The target is a SnoaL-like domain-containing protein.

Target sequence: MGTPVAAVRKVTAEDYVDILSFYARQMHLLDGLRLEEYADTFTPDGVVDHAHRGERVAGREAMLASMRAALPRYRGVVVRHWFDHLVIEPSGDGWQVTYYSLVTRTDAAGKVEFEPTFTVRDELVRDADGRIRTRSRVIHRDKPDA

Starting minibinder sequence: MKKVYLEEEEEKLKDGSKSILFMLIIEDKEKKEYGQIILDIIKGKPKLIIKKYSPDGDSYASIDLKKEEIEEVKKILIELIKELRAQ

In silico complex, binder last:
């Protein structure tokens, strides 16, 4: 008697659109410095791992403190996070998303500069309230000889 | 031009806990370098954090502190900024 084969979950076109919409909202919150709303897009114990510098930020409260500590860097500039080239795969009941992160800074004179680029891997879940949330984010700085 | 200053922030979180930050900030716009020394207290658990952001790379270190050490660390950070400004 054989064991039933579990159904393979596929990433649908609707999943892709939902995830794109999620990232768009999430980055508008971050770029707008709406920090509590941004932190709410993570699970309560969500983790951001800045692997390139060895900083792991766990939980919404630590995340808020880390972002408030970063606020002086944003004085006099407009920051935009651009996420693209999403590769989406099933992961448990949610998704693993790998993508490129480009960040631009625009100063008062209108000069635009780039921050270093990053390759990022997220774990996303759909919570009981039906909302997508980030459970973990691992950020690597792009370097040719690493 | 290098700019050195202190900031302090306090926030009450929705669950009633506090987040307190005391920060010494060093910014060099010409070299595009930004450094922080942070005394970070979340839910009564103090940490001393050092961060650097630069074109060559970023770095991070932290050390857990005891509550008794908070005021002494703040005093030392204030003295450091006086020395930096005197240069």
């Amino acid at each position: 008697m054989g064991t039933p084969v579990a159904a393979v979950r596929k990433v649908t076109a609707e999943d892709y659109v939902d995830i794109l919409s999620f990232y768009a909202r999430q980055m508008h919150l971050l770029d707008g410095l709406r920090l509590e709303e941004y932190a709410d897009t993570f699970t309560p114990d969500g983790v951001v791992d800045h692997a390139h510098r060895g900083e792991r930020v766990a939980g919404r409260e630590a995340m808020l403190a880390s972002m408030r500590a970063a606020l002086p860097r944003y004085r006099g500039v407009v920051v935009r996070h651009w996420f693209d080239h999403l590769v989406i795969e099933p992961s448990g009941d949610g998704w693993q998303v790998t993508y490129y992160s480009l960040v631009t800074r625009t100063d008062a004179a209108g000069k635009v500069e780039f921050e270093p680029t990053f390759t990022v891997r997220d774990e996303l879940v759909r919570d009981a309230d039906g909302r997508i949330r980030t459970r973990s984010r691992v950020i690597h700085r792009d370097k040719p000889d690493a | 031009m290098k700019k050195v200053y202190l900031e302090e922030e306090e926030e009450k979180l929705k669950d009633g806990s506090k987040s307190i930050l005391f920060m010494l900030i060093i910014e060099d716009k010409e070299k595009k370098e930004y450094g922080q020394i942070i005394l970070d207290i979340i839910k009564g658990k103090p940490k001393l954090i050092i961060k650097k952001y630069s074109p060559d790379g970023d770095s991070y270190a932290s050390i857990d502190l005891k509550k008794e050490e908070i005021e002494e660390v703040k005093k030392i950070l204030i003295e450091l900024i006086k020395e930096l400004r005197a240069q």

All structures and effects on binding described here are predicted by computation, and none has been measured.

## Design 1: Gln36→Ile

In the starting design, Gln36 on the binder's third strand hydrogen-bonds to the backbone of target Ala69. Replacing it with isoleucine is predicted to impair binding severely. The variant cannot be placed reliably on the target, possibly because a hydrocarbon side chain cannot supply that hydrogen bond.

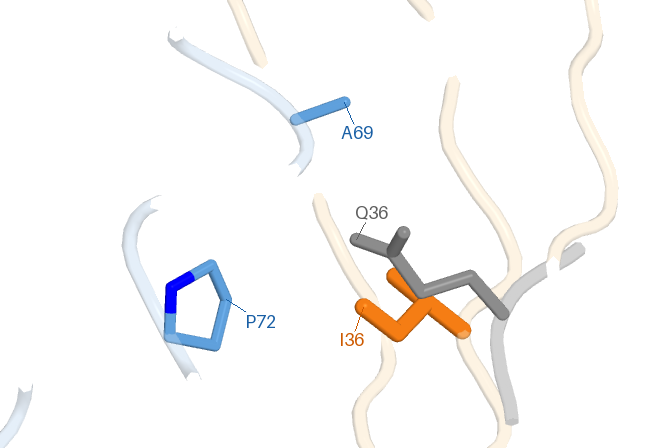
Gln36→Ile beside target Ala69 and Pro72, with the old side chain in gray, the new one in orange and the target's residues in blue. These views use one predicted model apiece and draw its polar contacts as dashes; the discussion ignores those that don't recur across predictions.

## Design 2: Glu7→Leu/Ser54→Glu

Binder Glu7, on strand 1, forms a salt bridge with target Arg75, while Ser54 on strand 4 grazes target Arg141. With both mutated, predicted affinity decreases sharply relative to the start. No dependable bound arrangement emerges. Leucine cannot keep the charge pair, which may matter, but the two mutations are not tested apart.

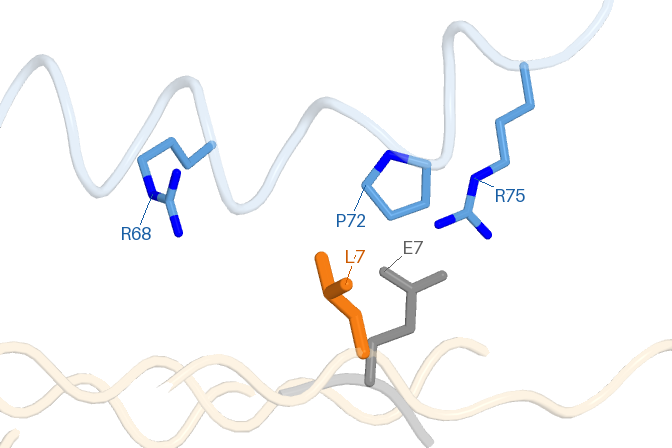
Glu7→Leu overlaid on the earlier design's pose, with target Arg68, Pro72 and Arg75.

## Design 3: Tyr5→Ile/Pro55→Tyr

Tyr5, on binder strand 1, brushes target Pro72 and Arg75, and the binder's loop residue Pro55 makes a backbone hydrogen bond to target Arg141. The double mutant underperforms the start in silico. Its position on the target is uncertain, so contacts do not explain the loss.

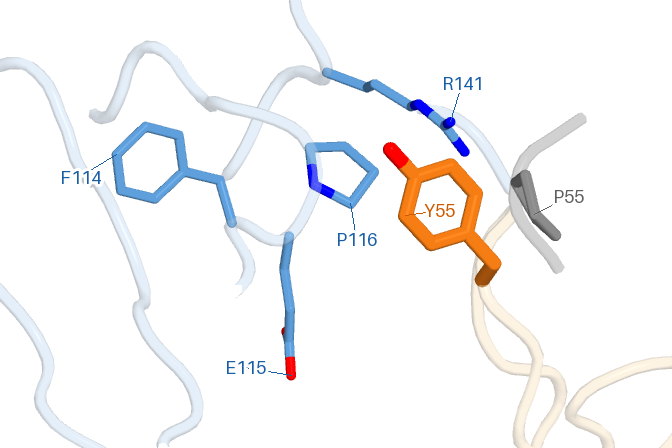
Pro55→Tyr with target Phe114, Glu115, Pro116 and Arg141.

## Design 4: Ile38→Leu/Tyr60→Val

This design alters Ile38 on binder strand 3, in marginal contact with target Ala69, and Tyr60 on strand 5, which lies against target Arg53 and Glu55. Computed binding goes down steeply from the start, and no well-defined complex is predicted. Valine may be too short to cover the surface that the ring does, although the mutation at position 38 could also contribute.

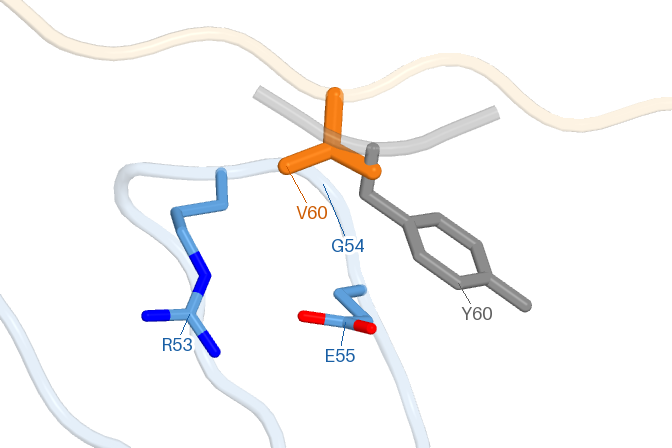
Tyr60→Val next to target Arg53, Gly54 and Glu55.

## Design 5: Leu13→Phe/Asp56→Pro

Leu13, on the binder's first strand, rests against target Glu61, and Asp56, in a binder loop, only just reaches target Arg141. The variant is expected to be a much weaker binder than the start. Its binding mode is unresolved. A bulkier side chain at 13 or a loop constrained by proline at 56 could each be responsible.

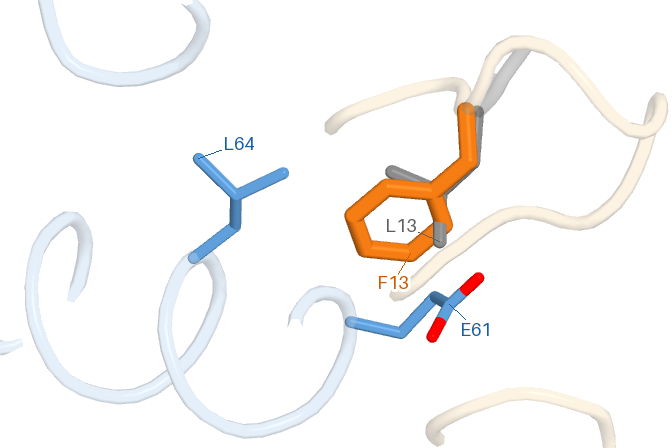
Leu13→Phe superimposed on the earlier pose, near target Glu61 and Leu64.

## Design 6: Tyr34→Glu/Asp58→Phe

Binder Tyr34, on strand 3, leans on target Arg73. Asp58, on strand 5, sits against target His52 and Arg53 and forms a salt bridge with target Arg141. Mutating the pair is predicted to impair binding greatly, leaving the start as the running best. No reliable complex results, perhaps because an aromatic contact and a charge suited to this arginine-rich patch are removed together.

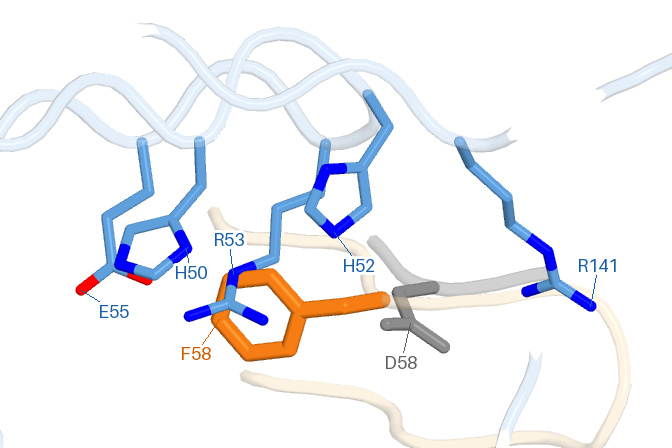
Asp58→Phe laid onto the earlier pose, among target His52, Arg53 and Arg141.

## Design 7: Tyr5→Trp/Lys32→His

Both binder residues make only glancing contacts, Tyr5 with target Pro72 and Arg75, and Lys32, on strand 3, with target Glu113. Predicted affinity is essentially unchanged, and the start is retained. Tryptophan skims the same residues as tyrosine, and histidine finds no lasting partner, which suggests that both positions are peripheral in this design.

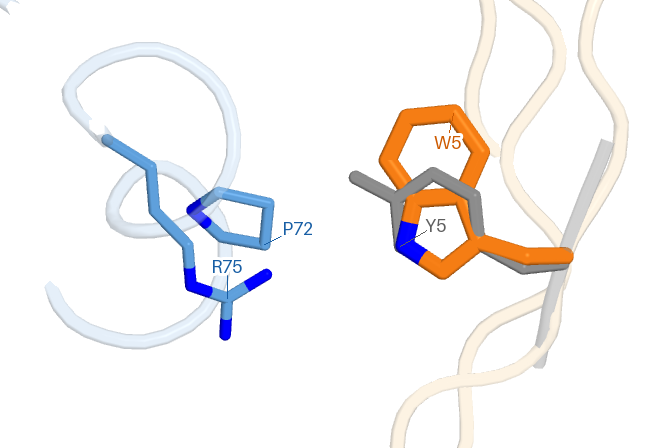
Tyr5→Trp beside target Pro72 and Arg75.

## Design 8: Ser19→Leu

Ser19, on binder strand 2, scarcely reaches Ala65 in a target helix. With leucine in its place, computed binding goes up markedly, and this design becomes the running best. Leu19 now sits firmly against that alanine. The larger, nonpolar side chain probably fills space that serine leaves open and shields the alanine's methyl group from water.

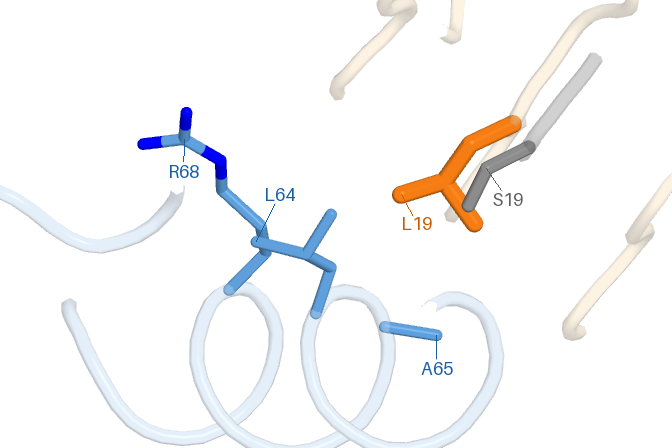
Ser19→Leu with target Leu64, Ala65 and Arg68.

## Design 9: Gln36→Arg

With Leu19 carried forward, arginine replaces binder Gln36, the hydrogen-bond partner of the target's Ala69 backbone. The design underperforms the running best in silico by a wide margin and has no trustworthy placement. Arginine can donate hydrogen bonds, but it is longer and brings a positive charge near target Arg73. Taken with the isoleucine result, this suggests that the site needs both the polarity and the size of glutamine.

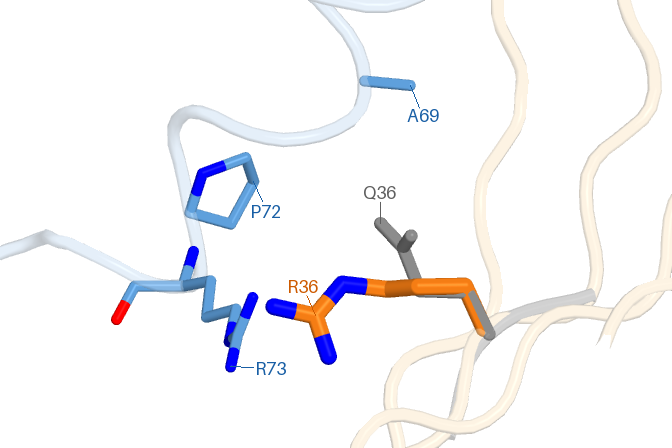
Gln36→Arg overlaid on the earlier pose, with target Ala69, Pro72 and Arg73.

## Design 10: Leu21→Val/Asp58→Glu

Leu21, on binder strand 2, lies against target Arg68 and Ala69, while binder Asp58 contacts target His52, Arg53 and Arg141. Shortening the first and lengthening the second is predicted to impair binding strongly relative to design 8. The bound geometry is left undetermined. Since both mutations preserve chemical character, exact shape seems to matter at one or both sites.

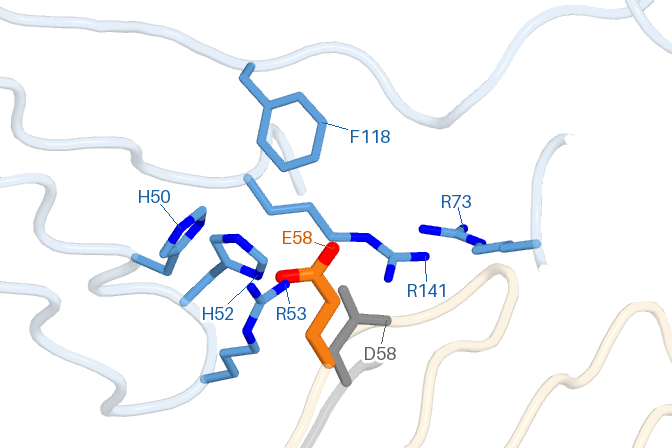
Asp58→Glu superimposed on the earlier pose, near target His52, Arg53, Arg73 and Arg141.

## Design 11: Leu13→Asn/Pro55→Lys

Here polar residues replace binder Leu13, which touches target Glu61, and binder Pro55, whose backbone bonds to target Arg141. Predicted affinity decreases to far below that of the running best, with no convincing complex. Asparagine offers less nonpolar surface and lysine may be repelled by the arginine, but their effects cannot be separated.

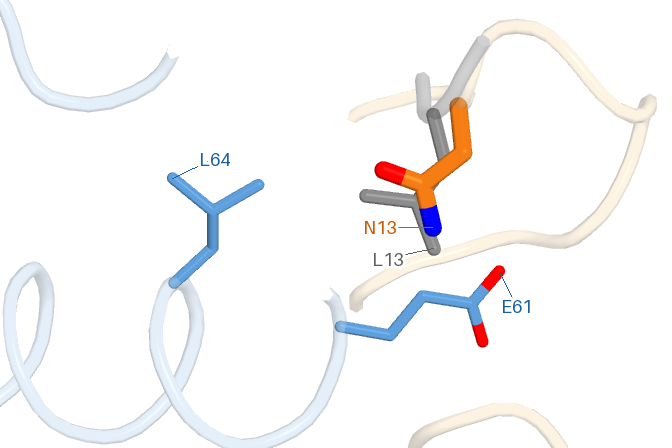
Leu13→Asn next to target Glu61 and Leu64.

## Design 12: Tyr60→Lys

The ring of binder Tyr60 spans target Arg53 and Glu55. The lysine variant is expected to be a far weaker binder than design 8. Lys60 keeps only the glutamate contact. Elsewhere, binder Tyr34 loses a hydrogen bond to the backbone of target Arg73, while binder Leu19 gains contact with target Leu64. The site appears to favor a broad ring that can lie against the arginine, which neither lysine nor valine provides.

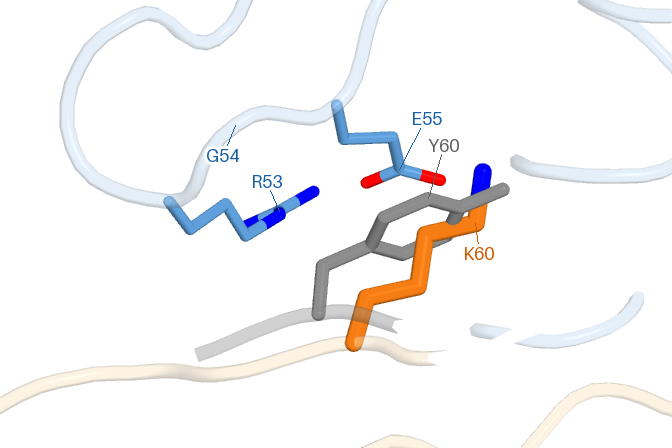
Tyr60→Lys with target Arg53, Gly54 and Glu55.

## Design 13: Glu9→Asp/Ile42→Leu

Glu9, on binder strand 1, makes faint contact with target Arg68, and Ile42, on strand 3, covers target Glu61, Ala62 and Ala65. The variant outperforms design 8 in silico and becomes the running best. Asp9 forms a salt bridge with the arginine, Leu42 keeps the first two of isoleucine's partners, and binder Asp58 gains a hydrogen bond to target His52. The new charge pair is a plausible contributor, although neither mutation is tested alone.

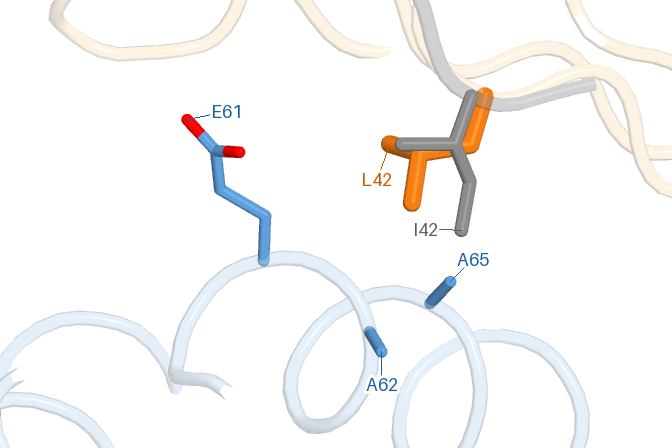
Ile42→Leu beside target Glu61, Ala62 and Ala65.

## Design 14: Asp40→Tyr

Binder Asp40, on strand 3, lies just within reach of target Ala65. With tyrosine there, computed binding goes down relative to design 13. The ring does settle against the alanine, and binder Met23 gains contact with target Pro72, so the contacts do not account for the decline.

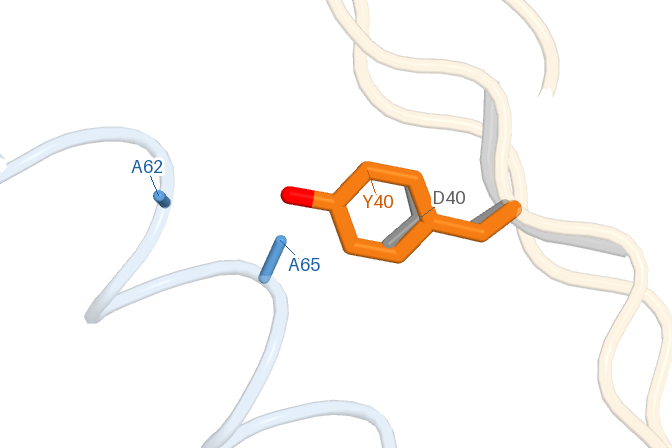
Asp40→Tyr near target Ala62 and Ala65.

## Design 15: Tyr34→Phe/Asp40→Gln

In the running best, binder Tyr34 rests on target Arg73 and hydrogen-bonds to its backbone, while binder Asp40 grazes target Ala65. Together the mutations are predicted to improve binding, and both are carried forward. Phe34 gives up the hydrogen bond but contacts target Pro72 as well as Arg73, whereas Gln40 remains marginal. Target Arg53 gains a salt bridge with binder Asp58 and loses contact with binder Tyr53. Better nonpolar packing at 34, removal of the charge at 40, or both may underlie the gain.

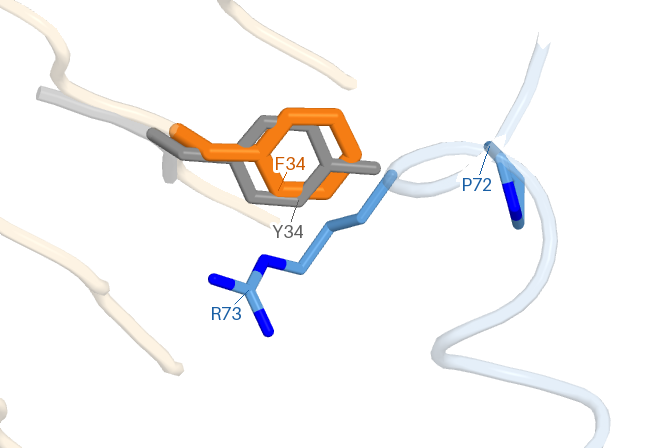
Tyr34→Phe with target Pro72 and Arg73.

## Design 16: Met23→Arg

Met23, on binder strand 2, lies against target Ala69. On mutation to arginine, predicted affinity decreases steeply from that of design 15. Arg23 hydrogen-bonds to the backbone of target Arg68 and Ala69 and touches target Ala69 and Pro72, but binder Asp9 loses its salt bridge to target Arg68. That loss, and the cost of confining a positive charge in a largely nonpolar site flanked by arginines, probably outweigh the added contacts.

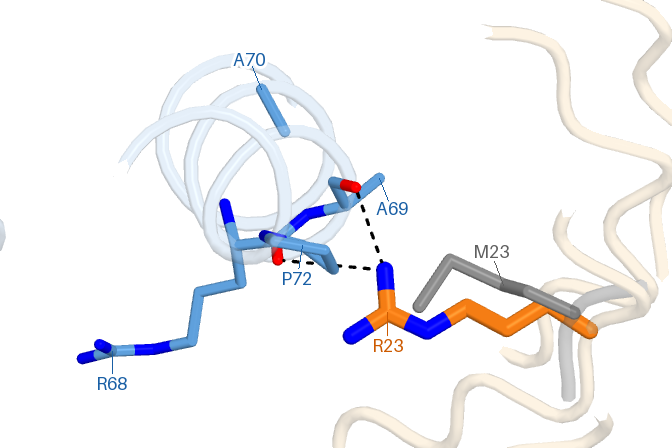
Met23→Arg among target Arg68, Ala69, Ala70 and Pro72.

## Design 17: Lys32→Tyr/Asp58→His

Both binder residues form salt bridges in the running best, Lys32 with target Glu113 and Asp58 with target Arg53 and Arg141. The double mutant is expected to be a weaker binder. Tyr32 contacts and hydrogen-bonds to the glutamate, and His58 stays against target His52 and Arg53, hydrogen-bonding to the latter. The backbone bond from binder Ser54 to target Arg141 gives way to one from binder Asp56. The new hydrogen bonds seem not to compensate for the lost charge pairs, though each mutation's share is unknown.

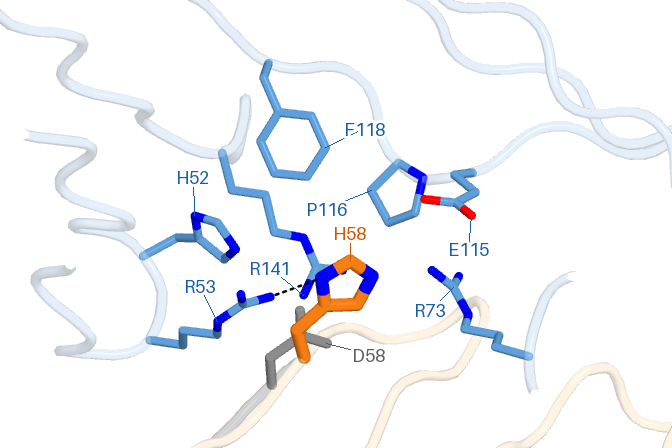
Asp58→His near target His52, Arg53, Arg73 and Arg141.

## Design 18: Pro55→Asp

Aspartate replaces binder Pro55, the loop residue whose backbone hydrogen-bonds to target Arg141. Computed binding stays about level, and the running best is kept. Asp55 makes the same bond, presumably because a main-chain interaction does not require the proline ring.

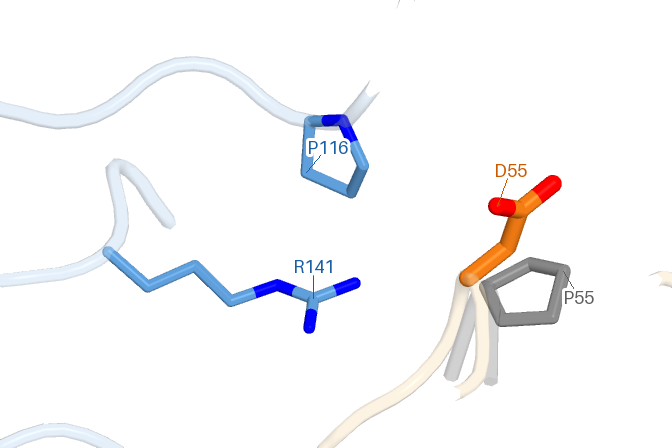
Pro55→Asp beside target Pro116 and Arg141.

## The final design and the target's preferences

The best design overall is design 15, which carries Glu9→Asp/Ser19→Leu/Tyr34→Phe/Asp40→Gln/Ile42→Leu. It is expected to be a much stronger binder than the start, and its interface is predicted with confidence.

Final sequence: MKKVYLEEDEEKLKDGSKLILFMLIIEDKEKKEFGQIILQILKGKPKLIIKKYSPDGDSYASIDLKKEEIEEVKKILIELIKELRAQ

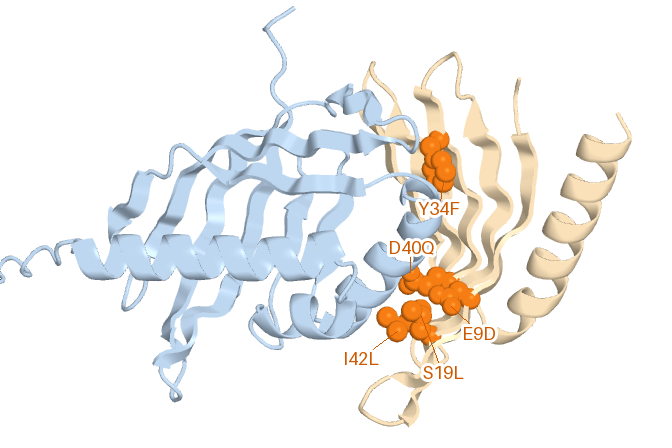
The final complex, with the target in pale blue, the binder in pale orange and the side chains that differ from the start as orange spheres.

The predictions favor a binder whose strands lay nonpolar side chains along the target's helical surface from Glu61 to Arg73. Binder Leu19, against target Ala65, is the best-supported gain, and Leu13, Leu21, Met23, Ile25, Phe34 and Leu42 complete this face of the binder. Single mutations also support glutamine at binder position 36, for its bond to the backbone of target Ala69, and tyrosine at 60, across target Arg53 and Glu55.

Around this core, the favored pattern is charge complementarity. Binder Glu7 pairs with target Arg75, binder Asp9 and Glu11 with target Arg68, binder Asp58 with target Arg53 and Arg141, and binder Lys32 with target Glu113. This pattern is less certain, because it rests on modelled contacts and paired mutations. Binder positions 5 and 55 tolerate at least tryptophan and aspartate, respectively.

The predictions disfavor arginine at binder positions 23 and 36, isoleucine at 36, lysine at 60 and tyrosine at 40, and every design that replaces Asp58 fares worse, though always alongside another mutation. Additional contacts alone do not raise predicted affinity, which appears to depend on how well each side chain's size and charge suit the surface it meets.